What a tyrosine-capped groove asks of a small binder

At one end of this binding site a tyrosine sits in a loop, offering a flat aromatic ring with a polar hydroxyl group. It belongs to the HTH tetR-type domain-containing protein from Dubosiella newyorkensis, the target here. The binder is a minibinder of 84 residues. Every structure and every binding effect described below is computed; none is measured.

The target sequence: MTTQSELSREWITQALYELLKTKPFASITNKEITDKAGLSHITIYRLFDSKEEIILKDLKTRIRKSFLKEYHIADLFDFYQSNQELIDCLYQNHLSI

The starting binder: MSLLKALGGILAIFVKYFQKLSEVAEEHPDDDDYEEKLEKVKNDLKKELEELEKKVDDENIEFYNELKEVVIEIVDEAIEEFLQ

Predicted structure:
Amino acid sequence: MTTQSELSREWITQALYELLKTKPFASITNKEITDKAGLSHITIYRLFDSKEEIILKDLKTRIRKSFLKEYHIADLFDFYQSNQELIDCLYQNHLSI
Amino acid sequence: MSLLKALGGILAIFVKYFQKLSEVAEEHPDDDDYEEKLEKVKNDLKKELEELEKKVDDENIEFYNELKEVVIEIVDEAIEEFLQ
């Protein structure tokens, strides 16, 4: 089992969320993401079809991690506690209308 | 609607209805209409997701639908577990 691609995906995802704290999603470039992640410019193209897919895949993973285990209100509590930064980021964009 | 707003909207809707689903399962498991109550929660979830979908920009609709499928899958699996 290889962990290098998993680490690179995590670093890219984290870099994207850090950039979202300071600038709109539409203005973030793949180069900025890889520079912040400390990875080569081409790594993001090997791992993701688009920057949109970075967020989507991460959300799908986090939701499945919390909700496919217990199927109980505790899953909701775990989701909020484990993913506070992501939830705040998404709700800030949703609620700031 | 931008991608992040659309995904956040799905998440907010999912959390709201997952909480409602869990409340039915915990408080009313012996009711004669238990299965109907669970299915109503799922149908209300789907209706809200369909209404939000109408506001999603064309370039984001495919990403929207991918997350929508995941949250519906989880609700389906939760209902299946609650009815076992």

That tyrosine is Tyr71 of the target. In the starting model, binder residues Phe18, Glu77, Ala78, Glu81 and Phe82 all touch it. Away from it runs a mostly greasy surface, with target residues Leu59, Ile63, Phe67, Leu76, Phe79, Tyr80 and Leu90, edged by charged Glu52, Lys60 and Arg64. The binder covers it with its first and third helices. Each mutant below is compared with the template, meaning the best design so far.

Q: How would you summarise the binding consequence of the Leu4Met + Lys5Leu + Leu7Met mutant, with all three mutations on the first helix?

A: Reduced binding is predicted, so the template stays as it is. Leu4 touches target Leu20, Phe25, Ile55 and Asn93; Met4 keeps Phe25 and Ile55, adds Leu90, and loses the other two. Leu5 now rests on His94, and Met7 reaches Ile55 and Leu56 as well as Leu59. Phe18 loses His72 and Asp75. Contacts are both gained and lost, so they don't clearly explain the drop.

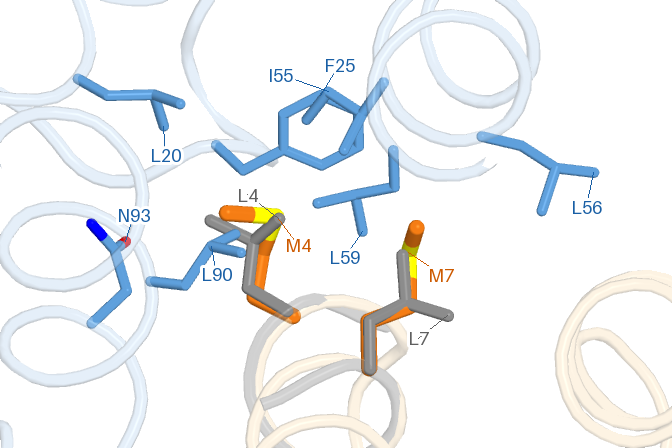
Close-up of Leu4Met and Leu7Met, old side chains gray, new ones orange, and target residues blue, including Phe25, Ile55, Leu59 and Leu90. These views use one predicted model apiece and draw its polar contacts as dashes; the text goes by what most predictions agree on, which may be fewer bonds.

Q: I'd be very thankful if you could tell me whether Lys5Tyr + Leu67Glu + Ala78Phe loses or gains affinity relative to the template.

A: It loses affinity by a wide margin, according to the model, and the template is kept. In the template Lys5 only grazes target Asn93, His94 and Ile97, Leu67 sits on Leu59, and Ala78 lies against Tyr71. The mutant has no reliable predicted interface, so its new contacts can't be read. One plausible cost is Glu67, which would bring a negative charge to greasy Leu59, but the three mutations are not separated.

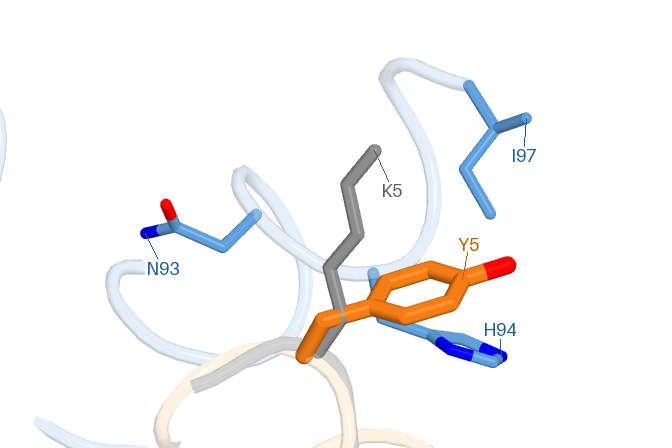
Close-up of Lys5Tyr, with the mutant laid onto the earlier design's pose, near target residues Asn93, His94 and Ile97.

Q: So if I introduce Val15Ala + Phe63Leu + Glu81Lys, does binding go down?

A: No, it is predicted to hold about steady, and the template is not replaced. Ala15 still touches target Leu76 and Tyr80. Leu63 keeps Leu56 but gives up Glu52, and Lys81 has only a faint contact with Lys69 and Tyr71, where Glu81 rested on the tyrosine. Leu63 is smaller than phenylalanine but still greasy, which probably helps it keep its place on Leu56.

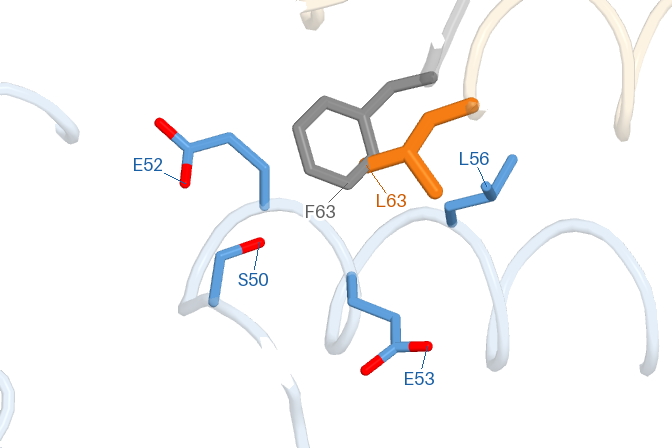
Close-up of Phe63Leu, with target residues Ser50, Glu52, Glu53 and Leu56.

Q: What would you expect if Phe18Ser + Leu67Tyr were applied to the binder and then tested against the target?

A: Expect much weaker binding, likely; the template stands. Phe18, on the first helix, touches target Phe67, Tyr71, His72 and Asp75, while Leu67, on the third, covers Leu59. No dependable interface is predicted for the mutant. Serine is small and polar, so it probably can't replace the broad greasy contact of Phe18, though Leu67Tyr may share the blame.

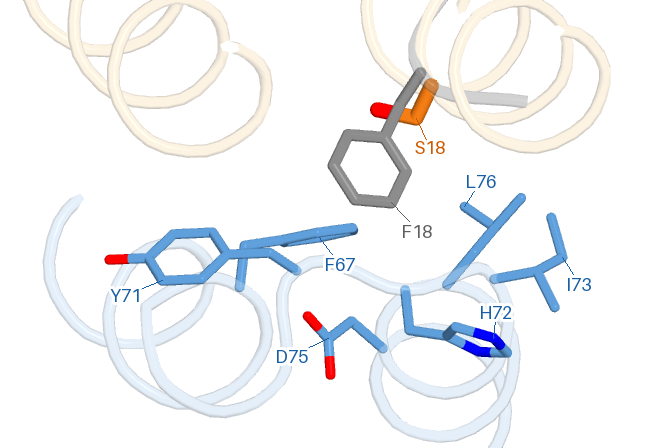
Close-up of Phe18Ser, with the mutant laid onto the earlier design's pose, near target residues Phe67, Tyr71, His72 and Asp75.

Q: How would you summarise the binding consequence of the Phe14Met + Gln19Tyr + Glu73Tyr mutant?

A: Strongly reduced binding is predicted, and the template carries on unchanged. There, Phe14 lies on target Phe67, Gln19 touches Ile73, and Glu73 forms a salt bridge with Arg64. Tyrosine has no negative charge, so Tyr73 can't keep that salt bridge. Whether this is what does the damage is unclear, because the mutant's interface isn't predicted with confidence and three positions change together.

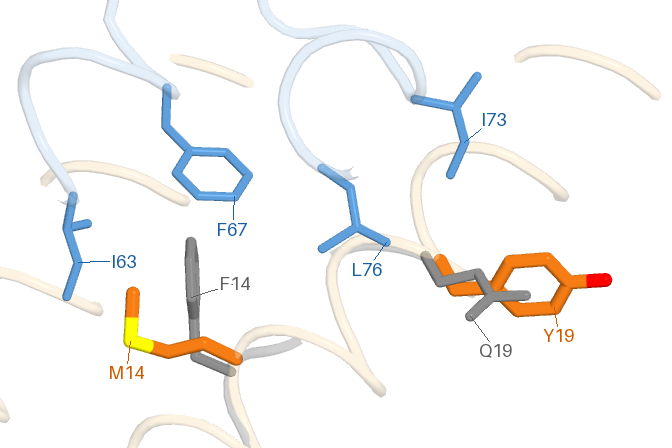
Close-up of Phe14Met and Gln19Tyr, with the mutant laid onto the earlier design's pose, near target residues Ile63, Phe67, Ile73 and Leu76.

Q: Could you tell me whether Phe14Leu + Leu67Val + Ala78Asp loses or gains affinity relative to the template?

A: It loses affinity, by the prediction, and the template remains. The whole pose shifts. Leu14 moves from target Phe67 to Ile63 and Phe79, Val67 swaps Leu59 for Leu56, and Asp78 has no lasting contact where Ala78 met Tyr71. Near the start of the first helix, Leu3 loses Glu52 and Leu4 loses Phe25 and Ile55. A charged aspartate is probably a poor substitute for alanine against the tyrosine ring, but the loss belongs to the set.

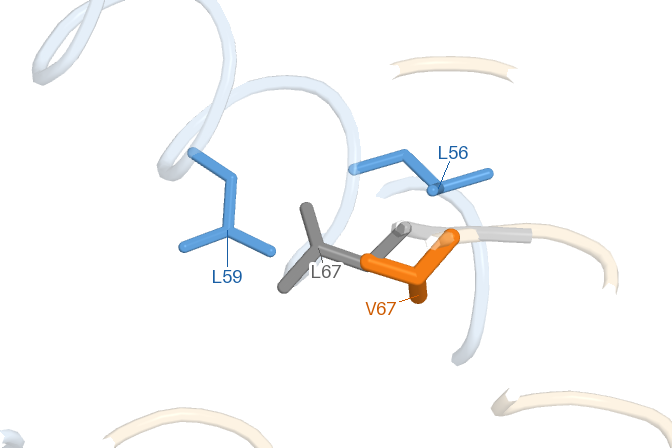
Close-up of Leu67Val, with the old binder laid onto the new pose, near target residues Leu56 and Leu59.

Q: If I introduce Leu7Val + Val15Ser + Leu67Ile, does binding go down?

A: Yes, it is predicted to drop sharply, so the template is kept. Leu7 and Leu67 approach target Leu59 from the two helices, and Val15 touches Leu76 and Tyr80. The mutant's interface can't be read with confidence. Ser15 is the one clear change in polarity, and it may suit that greasy spot badly; Ala15, tried earlier in other company, left the prediction level.

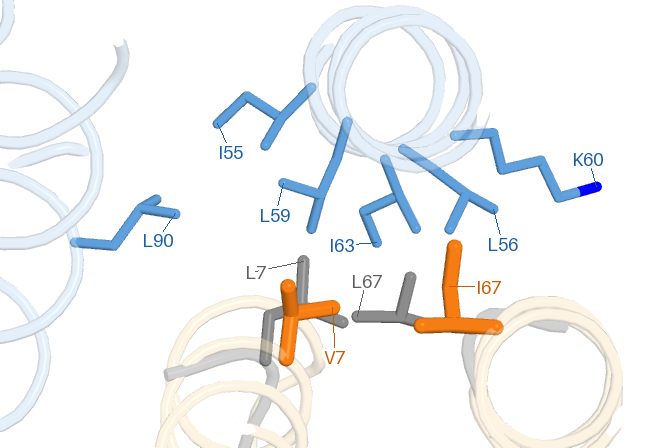
Close-up of Leu67Ile and Leu7Val, with target residues including Ile55, Leu56, Leu59 and Ile63.

Q: What would you expect if Leu3Gly + Phe18Val + Glu73Ala were applied to the binder and then tested?

A: Expect far weaker binding, likely, with no change of template. Leu3 rests on target Glu52, Phe18 on Phe67, Tyr71, His72 and Asp75, and Glu73 pairs with Arg64. All three replacements are smaller, which probably leaves less surface to cover the target. The model gives no trustworthy interface, and no single mutation can be held responsible.

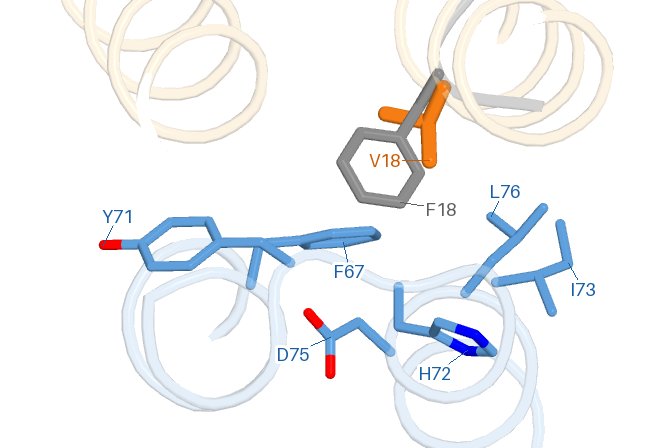
Close-up of Phe18Val, with the mutant laid onto the earlier design's pose, near target residues Phe67, Tyr71, His72 and Asp75.

Q: How would you summarise the binding consequence of the Gly8Ala + Val15Met + Val70Leu mutant?

A: Enhanced binding is predicted, and this mutant becomes the template. Ala8 settles on target Leu90, which Gly8 only brushed. Met15 keeps Leu76 and Tyr80 and adds Phe79. Leu70 keeps Lys60 and Arg64 and adds Ile63. Glu73 loses its salt bridge with Arg64, yet the prediction still improves. The likely reason is that all three new side chains are larger and greasy, and so cover more of a greasy surface.

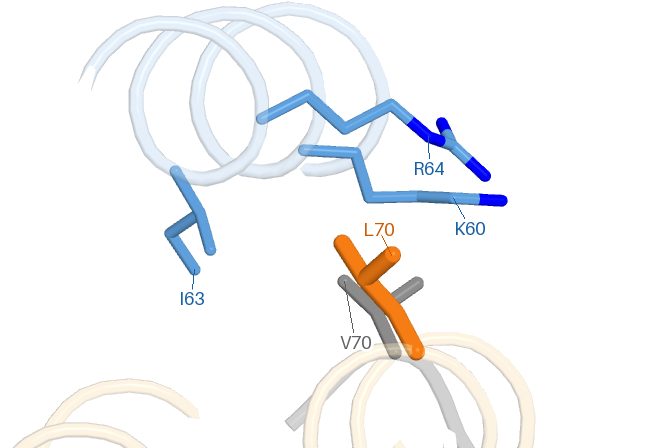
Close-up of Val70Leu, with target residues Lys60, Ile63 and Arg64.

Q: Does Gln19Leu + Asn60Asp + Glu77Asn lose or gain affinity relative to the new template?

A: Neither, to any clear degree, in the model, and the template stays. Leu19 keeps target Ile73 but loses Leu76, and Ser22 also leaves Ile73. Position 60 has no steady contact before or after. Asn77 still lies against Tyr71 but without the hydrogen bond that Glu77 makes. That bond is therefore probably not decisive here, unless another of the mutations makes up for it.

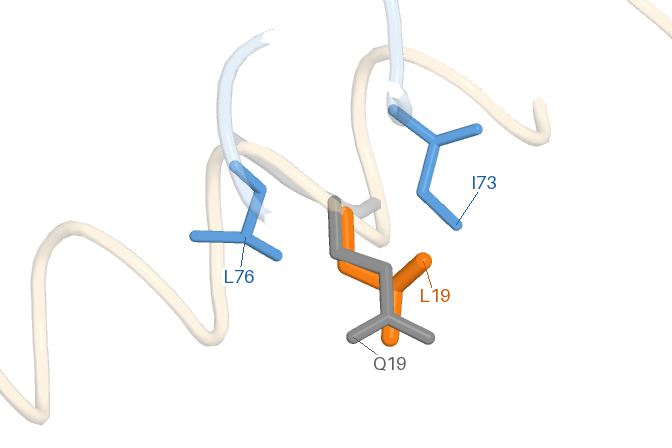
Close-up of Gln19Leu, with target residues Ile73 and Leu76.

Q: So if I introduce Leu7Trp + Leu70Gln + Glu77Val, does binding go down?

A: Yes, by a large amount in the prediction, and the template holds. Leu7 touches target Leu59, Leu70 spans Lys60, Ile63 and Arg64, and Glu77 both touches and hydrogen-bonds to Tyr71. No clear interface is predicted for the mutant. Tryptophan is much bulkier than leucine and may not fit beside Leu59, though Leu70Gln and Glu77Val could matter as much.

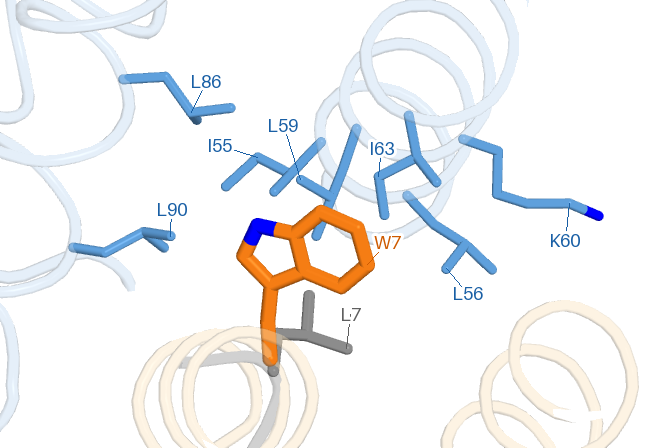
Close-up of Leu7Trp, with the mutant laid onto the earlier design's pose, near target residues including Ile55, Leu59, Ile63 and Leu90.

Q: What would you expect if Glu73Tyr + Ile74Lys + Glu77Asp, all on the third helix, were applied and then tested?

A: Expect much weaker binding, likely; the template is unchanged. Glu73 has no steady contact in this template, so there is no salt bridge left to lose. Ile74 sits on target Phe67, and Glu77 meets Tyr71. Lys74 would put a positive charge against a greasy ring with Arg64 nearby, a plausible cost, but the interface is not reliably predicted and the mutations are not separated.

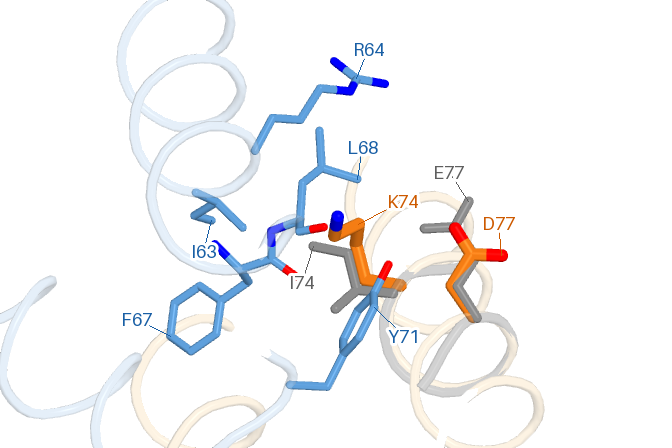
Close-up of Ile74Lys and Glu77Asp, with the mutant laid onto the earlier design's pose, near target residues Ile63, Arg64, Phe67 and Tyr71.

Q: How would you summarise the binding consequence of the Leu4Ile + Glu26Tyr + Glu66Met mutant?

A: Greatly reduced binding is predicted, and the template stays put. Leu4 touches target Leu20, Phe25, Ile55, Leu90 and Asn93, Glu26 merely skims His72, and Glu66 rests on Leu56 while forming a salt bridge with Lys60. Methionine is uncharged and can't make that salt bridge, which may account for part of the fall. The mutant's own contacts are too uncertain to describe.

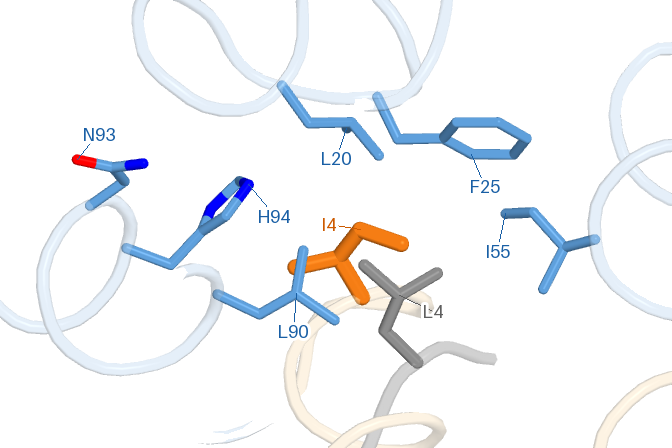
Close-up of Leu4Ile, with target residues including Leu20, Phe25, Ile55 and Leu90.

Q: Please tell me whether Leu4Pro + Ala78Val loses or gains affinity relative to the template.

A: It loses a great deal of affinity, by the prediction, and the template is kept. Leu4 has its broad set of contacts near the start of the first helix, and Ala78 lies on target Tyr71. Without a dependable interface for the mutant, the contacts can't say which mutation hurts. Valine is larger than alanine and may crowd the tyrosine, but Leu4Pro is equally open to suspicion at this point.

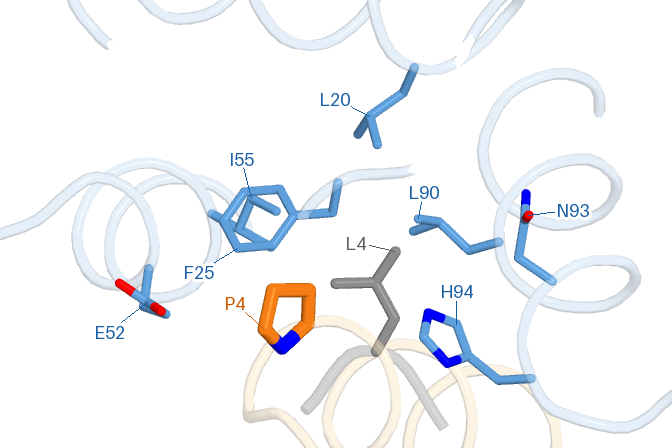
Close-up of Leu4Pro, with target residues including Phe25, Ile55, Leu90 and Asn93.

Q: If I introduce Leu4Pro + Lys5Arg + Glu81Gln, does binding go down?

A: No, it is predicted to go up, and this mutant is the new template. Pro4 keeps only target Phe25 and Leu90, and Arg5 gives up His94 for a light touch on Leu90 and Tyr91. Gln81 touches Glu70 and Tyr71, and its side chain hydrogen-bonds to the backbone of Tyr71, a likely source of gain. Leu7 also reaches Ile55, Leu11 reaches Leu59, and Phe63 reaches Glu53. Pro4 is thus tolerated in this company, which shifts some suspicion for the previous mutant onto Ala78Val.

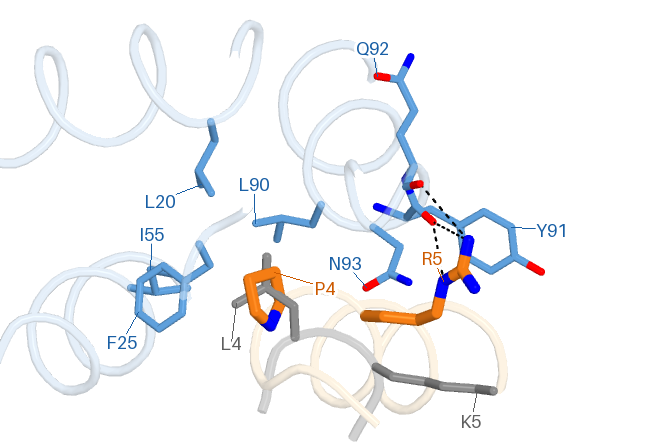
Close-up of Leu4Pro and Lys5Arg, with target residues including Phe25, Ile55, Leu90 and Tyr91.

Q: What would you expect if Gln19Leu + Val71Met were applied to this template and then tested?

A: Expect weaker binding, likely, so the template remains. Locally the mutant looks richer: Leu19 touches target Ile73, Leu76 and Phe77, and Met71 sits on Ile63, which Val71 hardly reached. Elsewhere Leu7 loses Ile55, Leu11 loses Ile63 and Met15 loses Phe79. Those losses may outweigh the gains, but the contacts don't settle it.

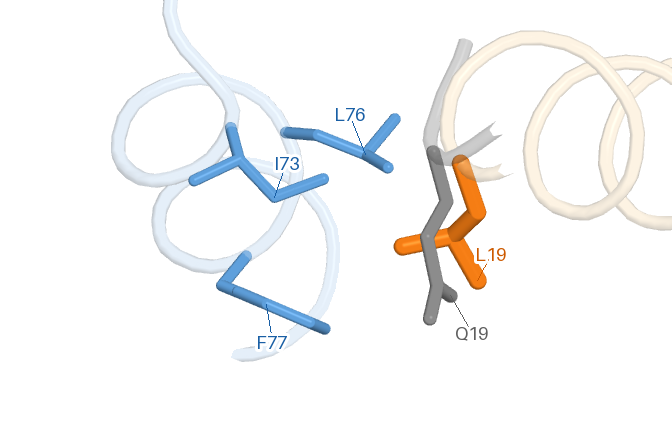
Close-up of Gln19Leu, with target residues Ile73, Leu76 and Phe77.

Q: How would you summarise the binding consequence of the Phe18Met + Ile74Val mutant?

A: Enhanced binding is predicted, and the mutant replaces the template. Met18 keeps target Phe67 and Tyr71 and trades His72 for Leu76. Val74 keeps Phe67 but leaves Tyr71. Glu77 loses both its contact and its hydrogen bond with Tyr71, while Ser22 gains a hydrogen bond to it. Methionine is long, flexible and greasy, which probably suits this patch, though the credit is shared with Ile74Val.

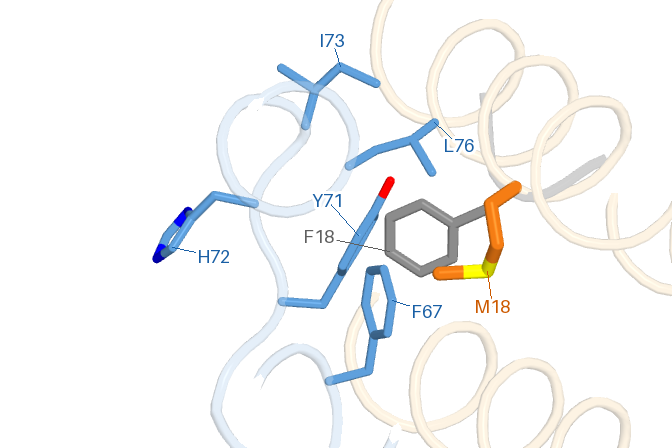
Close-up of Phe18Met, with target residues Phe67, Tyr71, His72, Ile73 and Leu76.

That last mutant is the best design overall, predicted to bind far better than the start, with a confidently modelled interface. It carries Leu4Pro, Lys5Arg, Gly8Ala, Val15Met, Phe18Met, Val70Leu, Ile74Val and Glu81Gln.

The final binder: MSLPRALAGILAIFMKYMQKLSEVAEEHPDDDDYEEKLEKVKNDLKKELEELEKKVDDENIEFYNELKELVIEVVDEAIEQFLQ

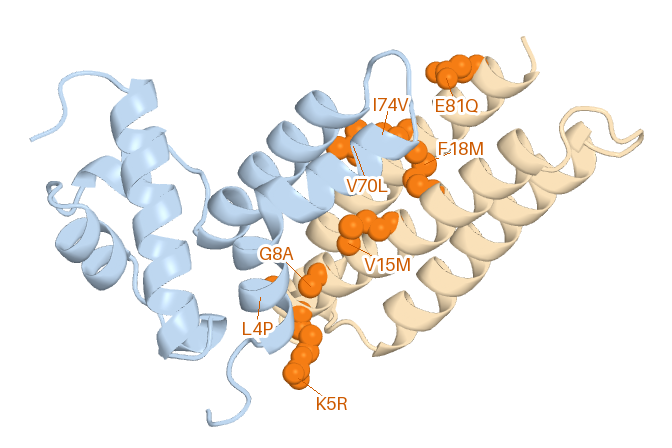
The whole final complex, target pale blue and binder pale orange, with the side chains that differ from the start shown as orange spheres.

What does this target want from a binder? The predictions favor greasy side chains along both helices. On the first, Leu7 and Leu11 cover target Leu59, Met15 covers Leu76, Phe79 and Tyr80, and Met18 covers Phe67, Tyr71 and Leu76. On the third, Leu67 meets Leu59, Leu70 meets Ile63 between Lys60 and Arg64, and Val74 meets Phe67. Leucine looks best kept at positions 7 and 67, since every mutant that changes either is predicted to be worse, always in company.

Polar groups seem to pay at the edges. Glu66 pairs with Lys60, and around Tyr71 Gln81 and Ser22 add hydrogen bonds. The salt bridge from Glu73 to Arg64 appears dispensable, as the prediction improves without it, yet the mutants that replace Glu73 all fall.

What should be avoided? The predictions speak against charge or polarity facing the greasy surface, as in the mutants with Glu67, Lys74, Gln70 or Ser18, and against replacing Ala78, where phenylalanine, aspartate and valine all appear in weaker mutants. Since nearly every mutation came with others, these are leanings to test one at a time.